# Fitting a minibinder to the loops of sulredoxin

The site on the archaeal protein sulredoxin poses a mixed chemical problem. Its loops present arginine, lysine and histidine alongside proline, isoleucine and leucine, so a binder must accommodate charged, polar and nonpolar groups within one small area. All structures and outcomes described here are computed, and none has been measured.

The target sequence: MGFEKVCKVLDIKNGTMKKFEIGGKEILISNIDGKYYAINNKCTHRNGDLSQGKLEGNIVTCPKHGSKFDITTGKVLSGPKIPLLKLKINDEERYEIKIEEDFLYVKI

The starting minibinder, 67 residues long: MIKKLERLIRKQRKVFNELLYYSKNGPGGPYKHKTRKEAFEMAEDVAMEIGLNLKELKRLKKKKALQ

The predicted pose of the binder on its target:
């Protein structure tokens, strides 16, 4: 009902992430050790494209200013890297994933 | 307290001026991997914080004058 078909499970390899446009939203989907997670793709600091950042374990680093998020939960681990400033930023929204047969679905 | 905050604001102004320079003139120095827009966005964040610190500084000076 609220689940949208996204891609094949095999389209997202272990240790990688991919951006998808679903229902007018940018969704970042990751495969971490065979488990799949979905969070909002736009960095909460200044809308950086998280899919163009670095994924190291569970940690995605925004390419704009280096904000770090836990990709499995969407929670902020650290804010943007700006000299002499500790800016608080919001967590990324997390989305529910369902796998049926060979396909991933995301609840919008 | 007051002197520490004044020192911080002075340092933040230097950072702001540097970021603004690179936002206008293109990547360089410590921001060689940042676009002009990204440097400008950082400058905006620093300017906002300077404003907040200036308000706090005014509050602290007023409080000290009443003691």
């Amino acid at each position: 009902m609220g689940f949208e078909k996204v891609c094949k499970v095999l389209d997202i390899k272990n240790g990688t992430m991919k951006k998808f446009e679903i229902g007018g939203k940018e969704i970042l989907i990751s495969n971490i050790d065979g488990k799949y997670y979905a969070i909002n793709n736009k960095c909460t600091h200044r809308n950086g494209d998280l899919s163009q950042g670095k994924l190291e374990g569970n940690i995605v680093t925004c390419p704009k200013h280096g904000s770090k998020f836990d990709i499995t939960t969407g929670k902020v681990l650290s804010g943007p890297k700006i000299p002499l400033l500790k800016l608080k930023i919001n967590d990324e929204e997390r989305y529910e994933i369902k796998i049926e047969e060979d396909f991933l679905y995301v609840k919008i | 307290m007051i002197k520490k905050l004044e020192r911080l604001i002075r340092k933040q102004r230097k950072v702001f001026n540097e970021l603004l320079y690179y936002s206008k003139n293109g990547p360089g120095g410590p921001y060689k991997h940042k676009t002009r827009k990204e440097a400008f966005e950082m400058a905006e964040d620093v300017a906002m914080e300077i404003g907040l610190n200036l308000k706090e500084l005014k509050r602290l000076k007023k409080k000290k004058a009443l003691q």

The binder's first helix lies against the target's Pro83 and Leu84, while its second helix supplies most of the other contacts. Each mutant is made from the working design, the best so far, and compared with it. Changes are always to the binder.

## Phenylalanine in place of Val15, aspartate in place of Glu44

Val15 rests against the target's Pro83 and Leu84, and Glu44 forms a salt bridge with its Arg46. The double mutant comes out behind in the prediction. No reliable bound structure emerges. The aromatic ring may crowd the loop, or the shorter acid may reach Arg46 poorly.

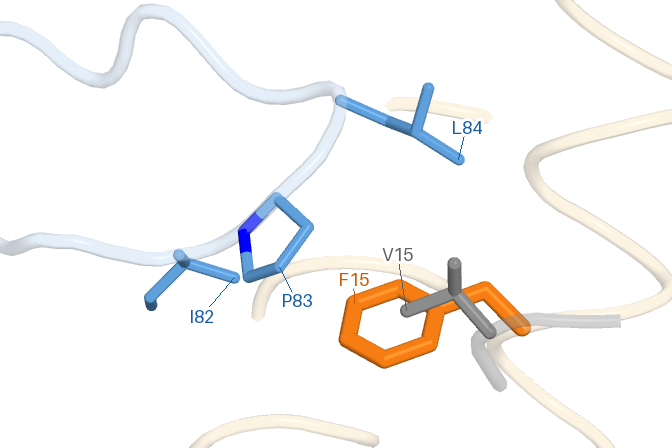
Phenylalanine (orange) in place of Val15 (gray), with the target's Ile82, Pro83 and Leu84 (blue). Dashes in these pictures mark polar contacts in a single prediction; the discussion ignores those that don't recur across predictions.

## Aspartate in place of both Met42 and Glu49

Met42 lies against the target's His65 and Ile82, and Glu49 against its Leu85. This mutant is far less likely to bind, by the model, which cannot place it with confidence. Burying a charge where methionine sat could be costly, although either change may contribute.

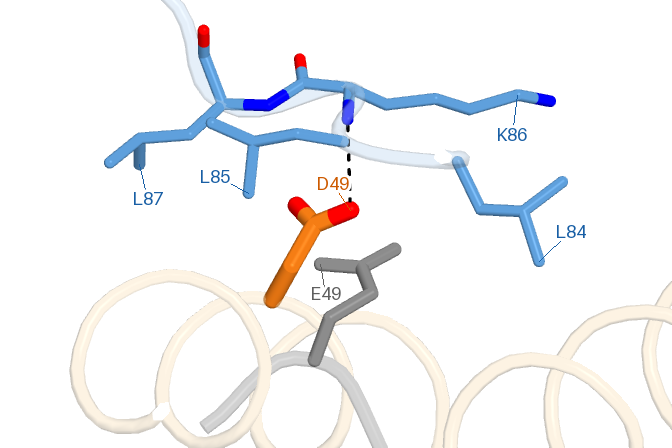
Aspartate in place of Glu49, with the target's Leu84, Leu85, Lys86 and Leu87.

## Proline in place of Glu38, valine in place of Glu41

Glu38 touches the target's Lys64 and His65, with a backbone hydrogen bond to the latter. Glu41 touches the target's Arg46 and His65, makes a backbone hydrogen bond to Arg46 and pairs with Lys64. The predicted loss is large. The binding geometry becomes uncertain, perhaps because proline disturbs the helix or because two acids disappear beside basic loops.

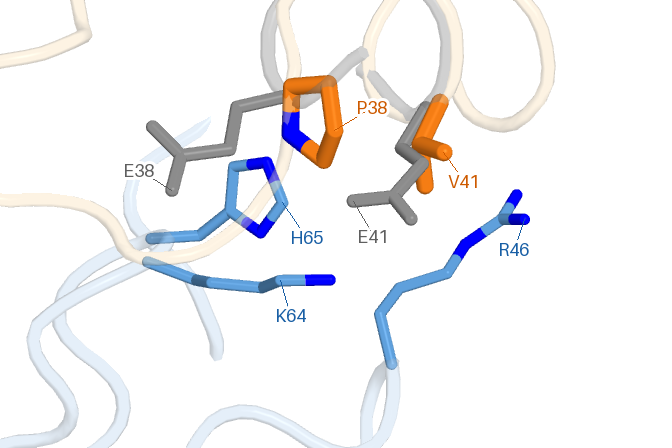
Proline in place of Glu38 and valine in place of Glu41, laid onto the earlier pose beside the target's Arg46, Lys64 and His65.

## Leucine in place of Glu38

Here Glu38, the neighbor of the target's Lys64 and His65, changes alone. Leucine is expected to reduce affinity sharply, and the model finds no convincing complex. Since leucine suits helices, the missing carboxylate is a likelier cause than a broken backbone.

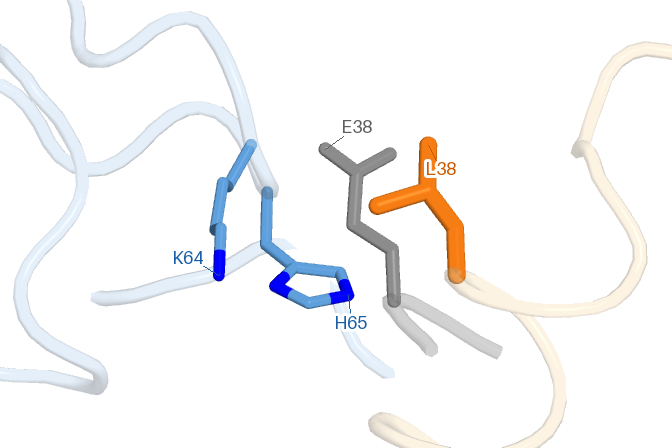
Leucine in place of Glu38, with the target's Lys64 and His65.

## Tryptophan in place of Glu41

Glu41 sits among the target's Arg46, Lys64 and His65. With tryptophan, the mutant falls far behind in the prediction. Its contacts cannot be assigned reliably, but an indole ring cannot replace the salt bridge to Lys64 and may be too bulky here.

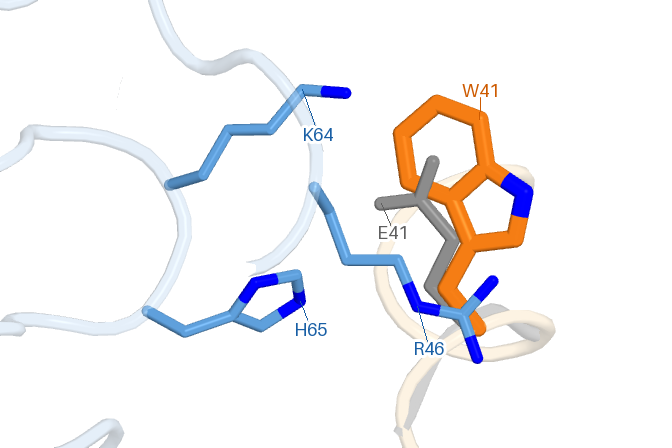
Tryptophan in place of Glu41, laid onto the earlier pose beside the target's Arg46, Lys64 and His65.

## Leucine in place of Met42

Met42 contacts the target's His65 and Ile82. Leucine is expected to hurt badly, and leaves the binder without a dependable placement. Hydrophobicity alone seems insufficient: the site may need methionine's flexible, unbranched reach, which both leucine and aspartate lack.

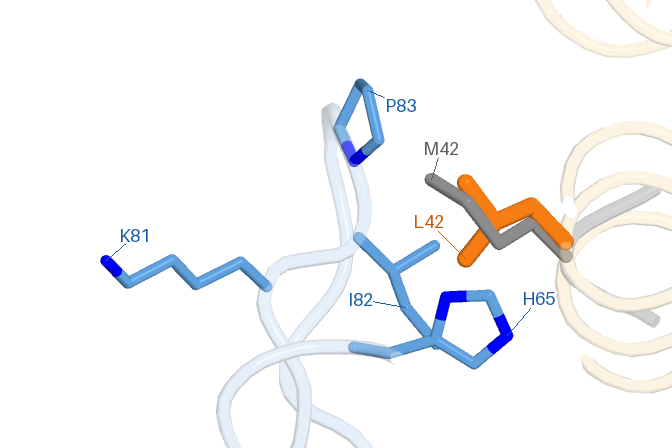
Leucine in place of Met42, with the target's His65, Lys81, Ile82 and Pro83.

## Glutamate in place of Lys37

Lys37 holds its positive charge near the target's Lys64. The reversal is expected to enhance affinity, and Glu37 enters the working design. The new side chain only grazes Lys64, so relief of repulsion probably matters more than close pairing at this stage.

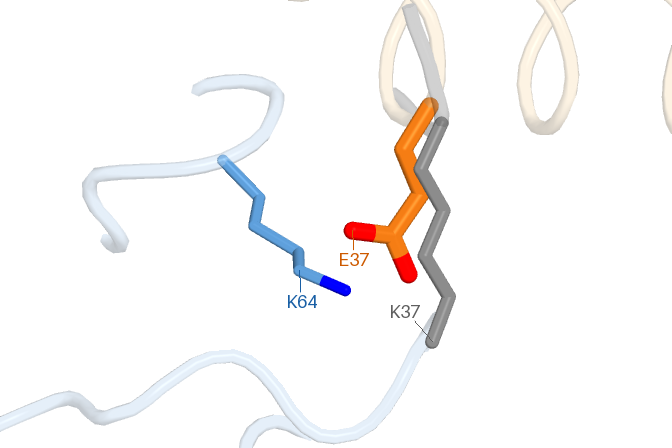
Glutamate in place of Lys37, with the target's Lys64.

## Valine in place of Lys11, histidine in place of Glu38

Lys11 just brushes the target's Leu84, while Glu38 meets its Lys64 and His65. Together the changes bring a large predicted loss, with no trustworthy bound arrangement. This fits a need for an acid at position 38, though valine may share the responsibility.

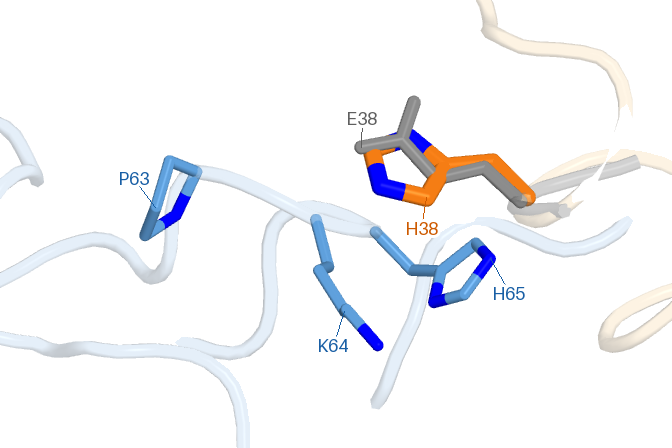
Histidine in place of Glu38, with the target's Pro63, Lys64 and His65.

## Tyrosine in place of Lys34

From the binder's loop, Lys34 hydrogen bonds to the backbone of the target's Lys64. By the model, the mutant is much less likely to bind. Tyrosine instead leans on the target's His65, a contact that apparently cannot make up for the lost bond.

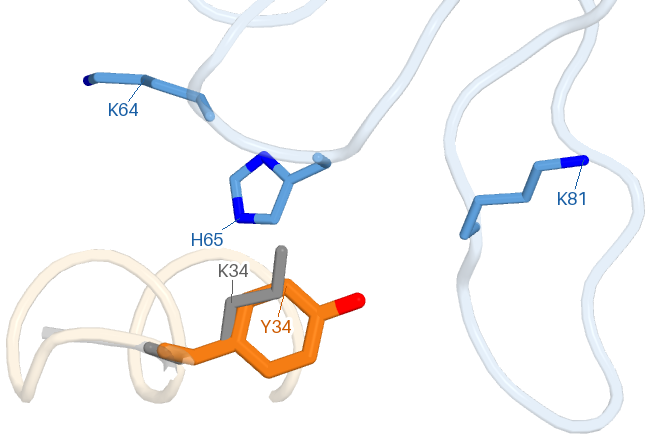
Tyrosine in place of Lys34, with the target's Lys64, His65 and Lys81.

## Methionine in place of Asp45

The binder's Asp45 hydrogen bonds to the target's His45, touches that residue and Ile82, and forms a salt bridge with Arg46. Predicted affinity drops steeply with methionine. The complex is poorly defined, plausibly because a nonpolar side chain can replace neither polar interaction.

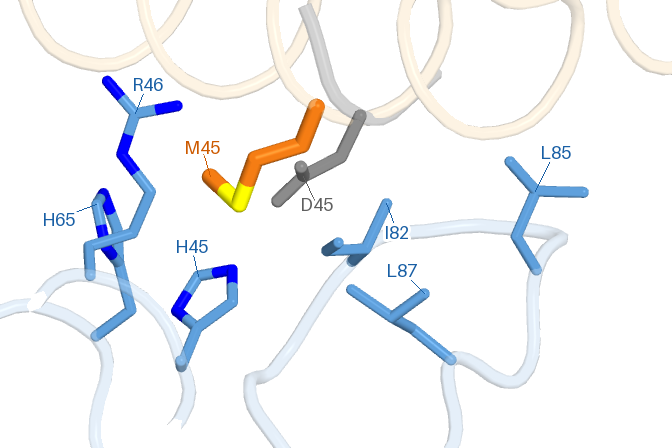
Methionine in place of Asp45, with target residues including His45, Arg46 and Ile82.

## Lysine in place of Asn17

Asn17, in the first helix, has no persistent contact with the target. The prediction is essentially unchanged, and the working design keeps asparagine. Lysine finds no lasting partner either, which probably explains the tolerance.

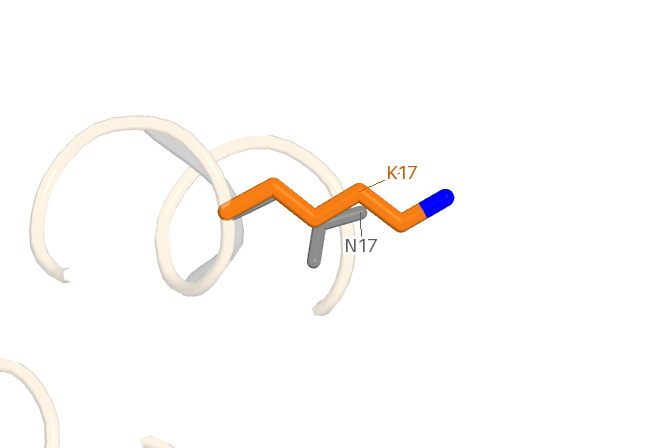
Lysine in place of Asn17, with no target residue near enough to draw.

## Leucine in place of Glu38, alongside Glu37

Glu38 still touches the target's Lys64 and His65, but now has an acidic neighbor in the binder. Leucine again comes out far behind in the prediction. This time it retains both contacts and the backbone hydrogen bond to His65, so these do not explain the loss. Negative charge may matter at this exact position, with Glu37 unable to substitute.

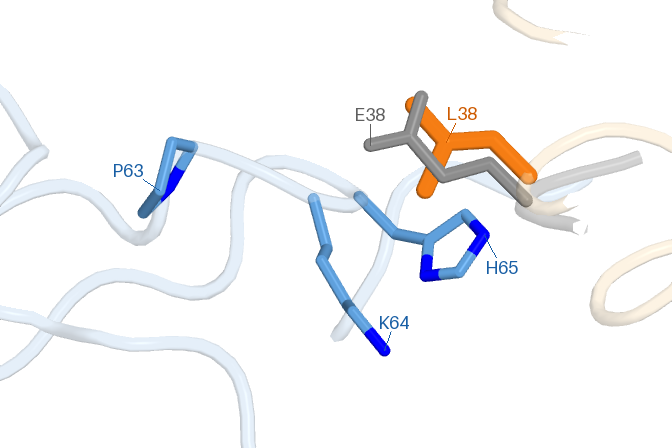
Leucine in place of Glu38, with the target's Pro63, Lys64 and His65.

## Glycine in place of Glu49

Glu49, in the second helix, presses against the target's Leu85. The change is expected to help, and Gly49 is carried forward. Glycine scarcely reaches Leu85, while the binder's Met42 gains contact with the target's Pro83 and Asp45 loses contact with its Ile82. Removing a charged side chain may let this nonpolar loop settle more comfortably; the earlier aspartate kept that charge.

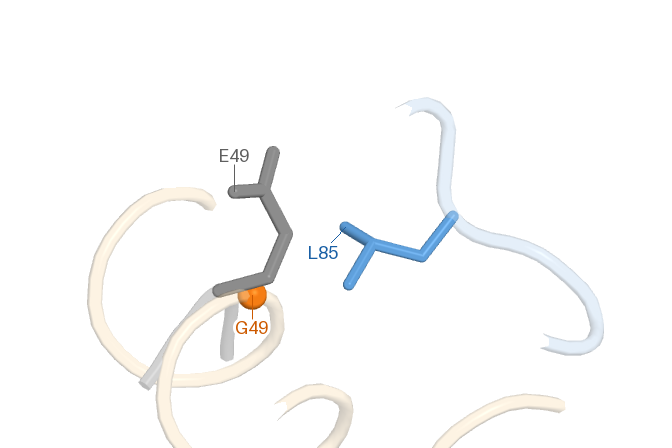
Glycine in place of Glu49, with the target's Leu85.

## Glutamine in place of Met48

Met48 makes only glancing contact with the target's Leu87. The mutant comes out about level in the prediction and is not adopted. Glutamine has no regular target partner, and the target's Ile82 now touches the binder's Asp45 instead of Met42. The contact with Leu87 appears to contribute little.

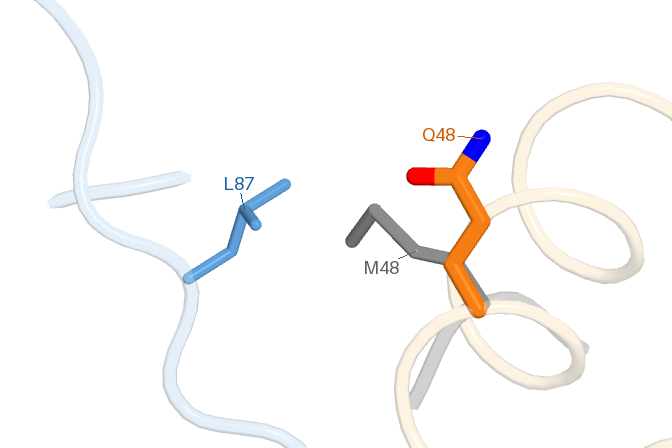
Glutamine in place of Met48, with the target's Leu87.

## Arginine in place of Leu52

Leu52 lies in the second helix and does not consistently touch the target. Arginine produces a large predicted loss. It makes no stable target contact either, but the binder sits differently on the site. Direct contacts offer no explanation; leucine may support the binder's own fold.

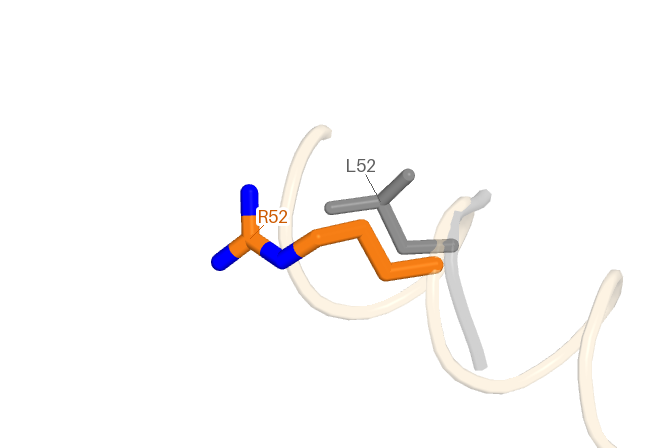
Arginine in place of Leu52, with the old binder laid onto the new pose and no target residue near enough to draw.

## Isoleucine in place of Ala39, glutamine in place of Met48

Ala39, in the second helix, has no sustained target contact, and Met48 lightly touches the target's Leu87. The pair gives a predicted gain, and both changes join the working design. Neither new residue steadily engages the target, and the binder's Tyr31 loses contact with the target's Pro83, so the contacts leave the gain unexplained. Because glutamine alone was neutral, isoleucine is implicated, by itself or with Gln48, perhaps through packing within the binder.

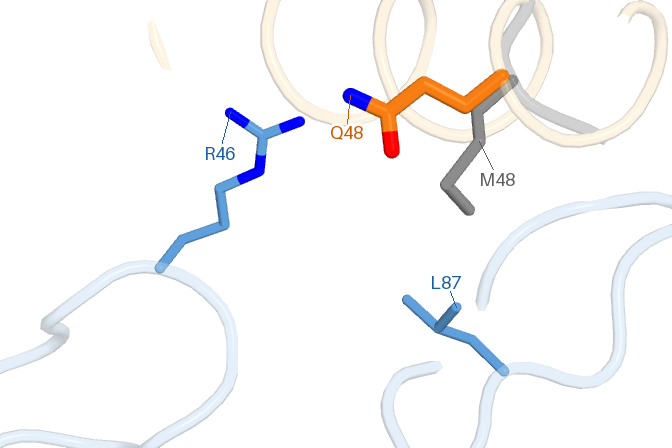
Glutamine in place of Met48, with the target's Arg46 and Leu87.

## The final design

The best design overall combines Glu37, Ile39, Gln48 and Gly49. It comes out far ahead of the start in the prediction, with a confidently modelled interface in which Glu37 forms a salt bridge to the target's Lys64.

Its sequence: MIKKLERLIRKQRKVFNELLYYSKNGPGGPYKHKTREEIFEMAEDVAQGIGLNLKELKRLKKKKALQ

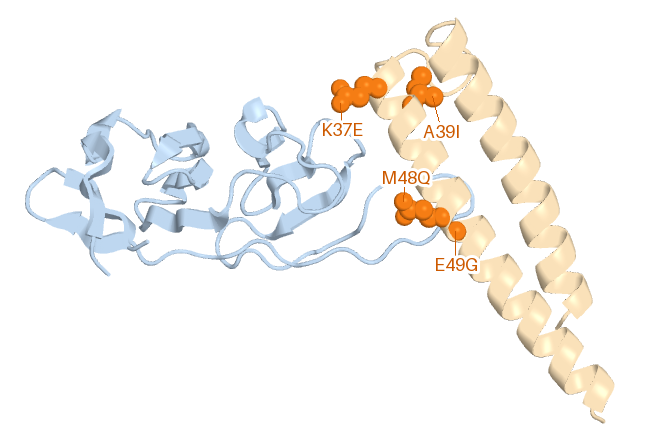
The final complex, with the target pale blue, the binder pale orange and side chains that differ from the start as orange spheres.

## What sulredoxin asks of a binder

The predictions favor an acidic helix face against the target's basic loops: Glu37, Glu38 and Glu41 around Lys64 and His65, Glu44 paired with Arg46, and Asp45 engaging both Arg46 and His45. They also favor the binder's Lys34 as a hydrogen bond donor to the target backbone.

At the target's nonpolar loop, the preferred design sets flexible Met42 against Ile82 and Pro83, compact Val15 against Pro83 and Leu84, and Gln12 in a hydrogen bond to the Leu84 backbone. Glycine is favored over glutamate at binder position 49. Away from the interface, the model prefers keeping Leu52 and adding Ile39, tested together with Gln48.

The predictions argue against a positive charge at binder position 37, against removing the acids at 38, 41 or 45, and against replacing Met42 even with a residue as similar as leucine.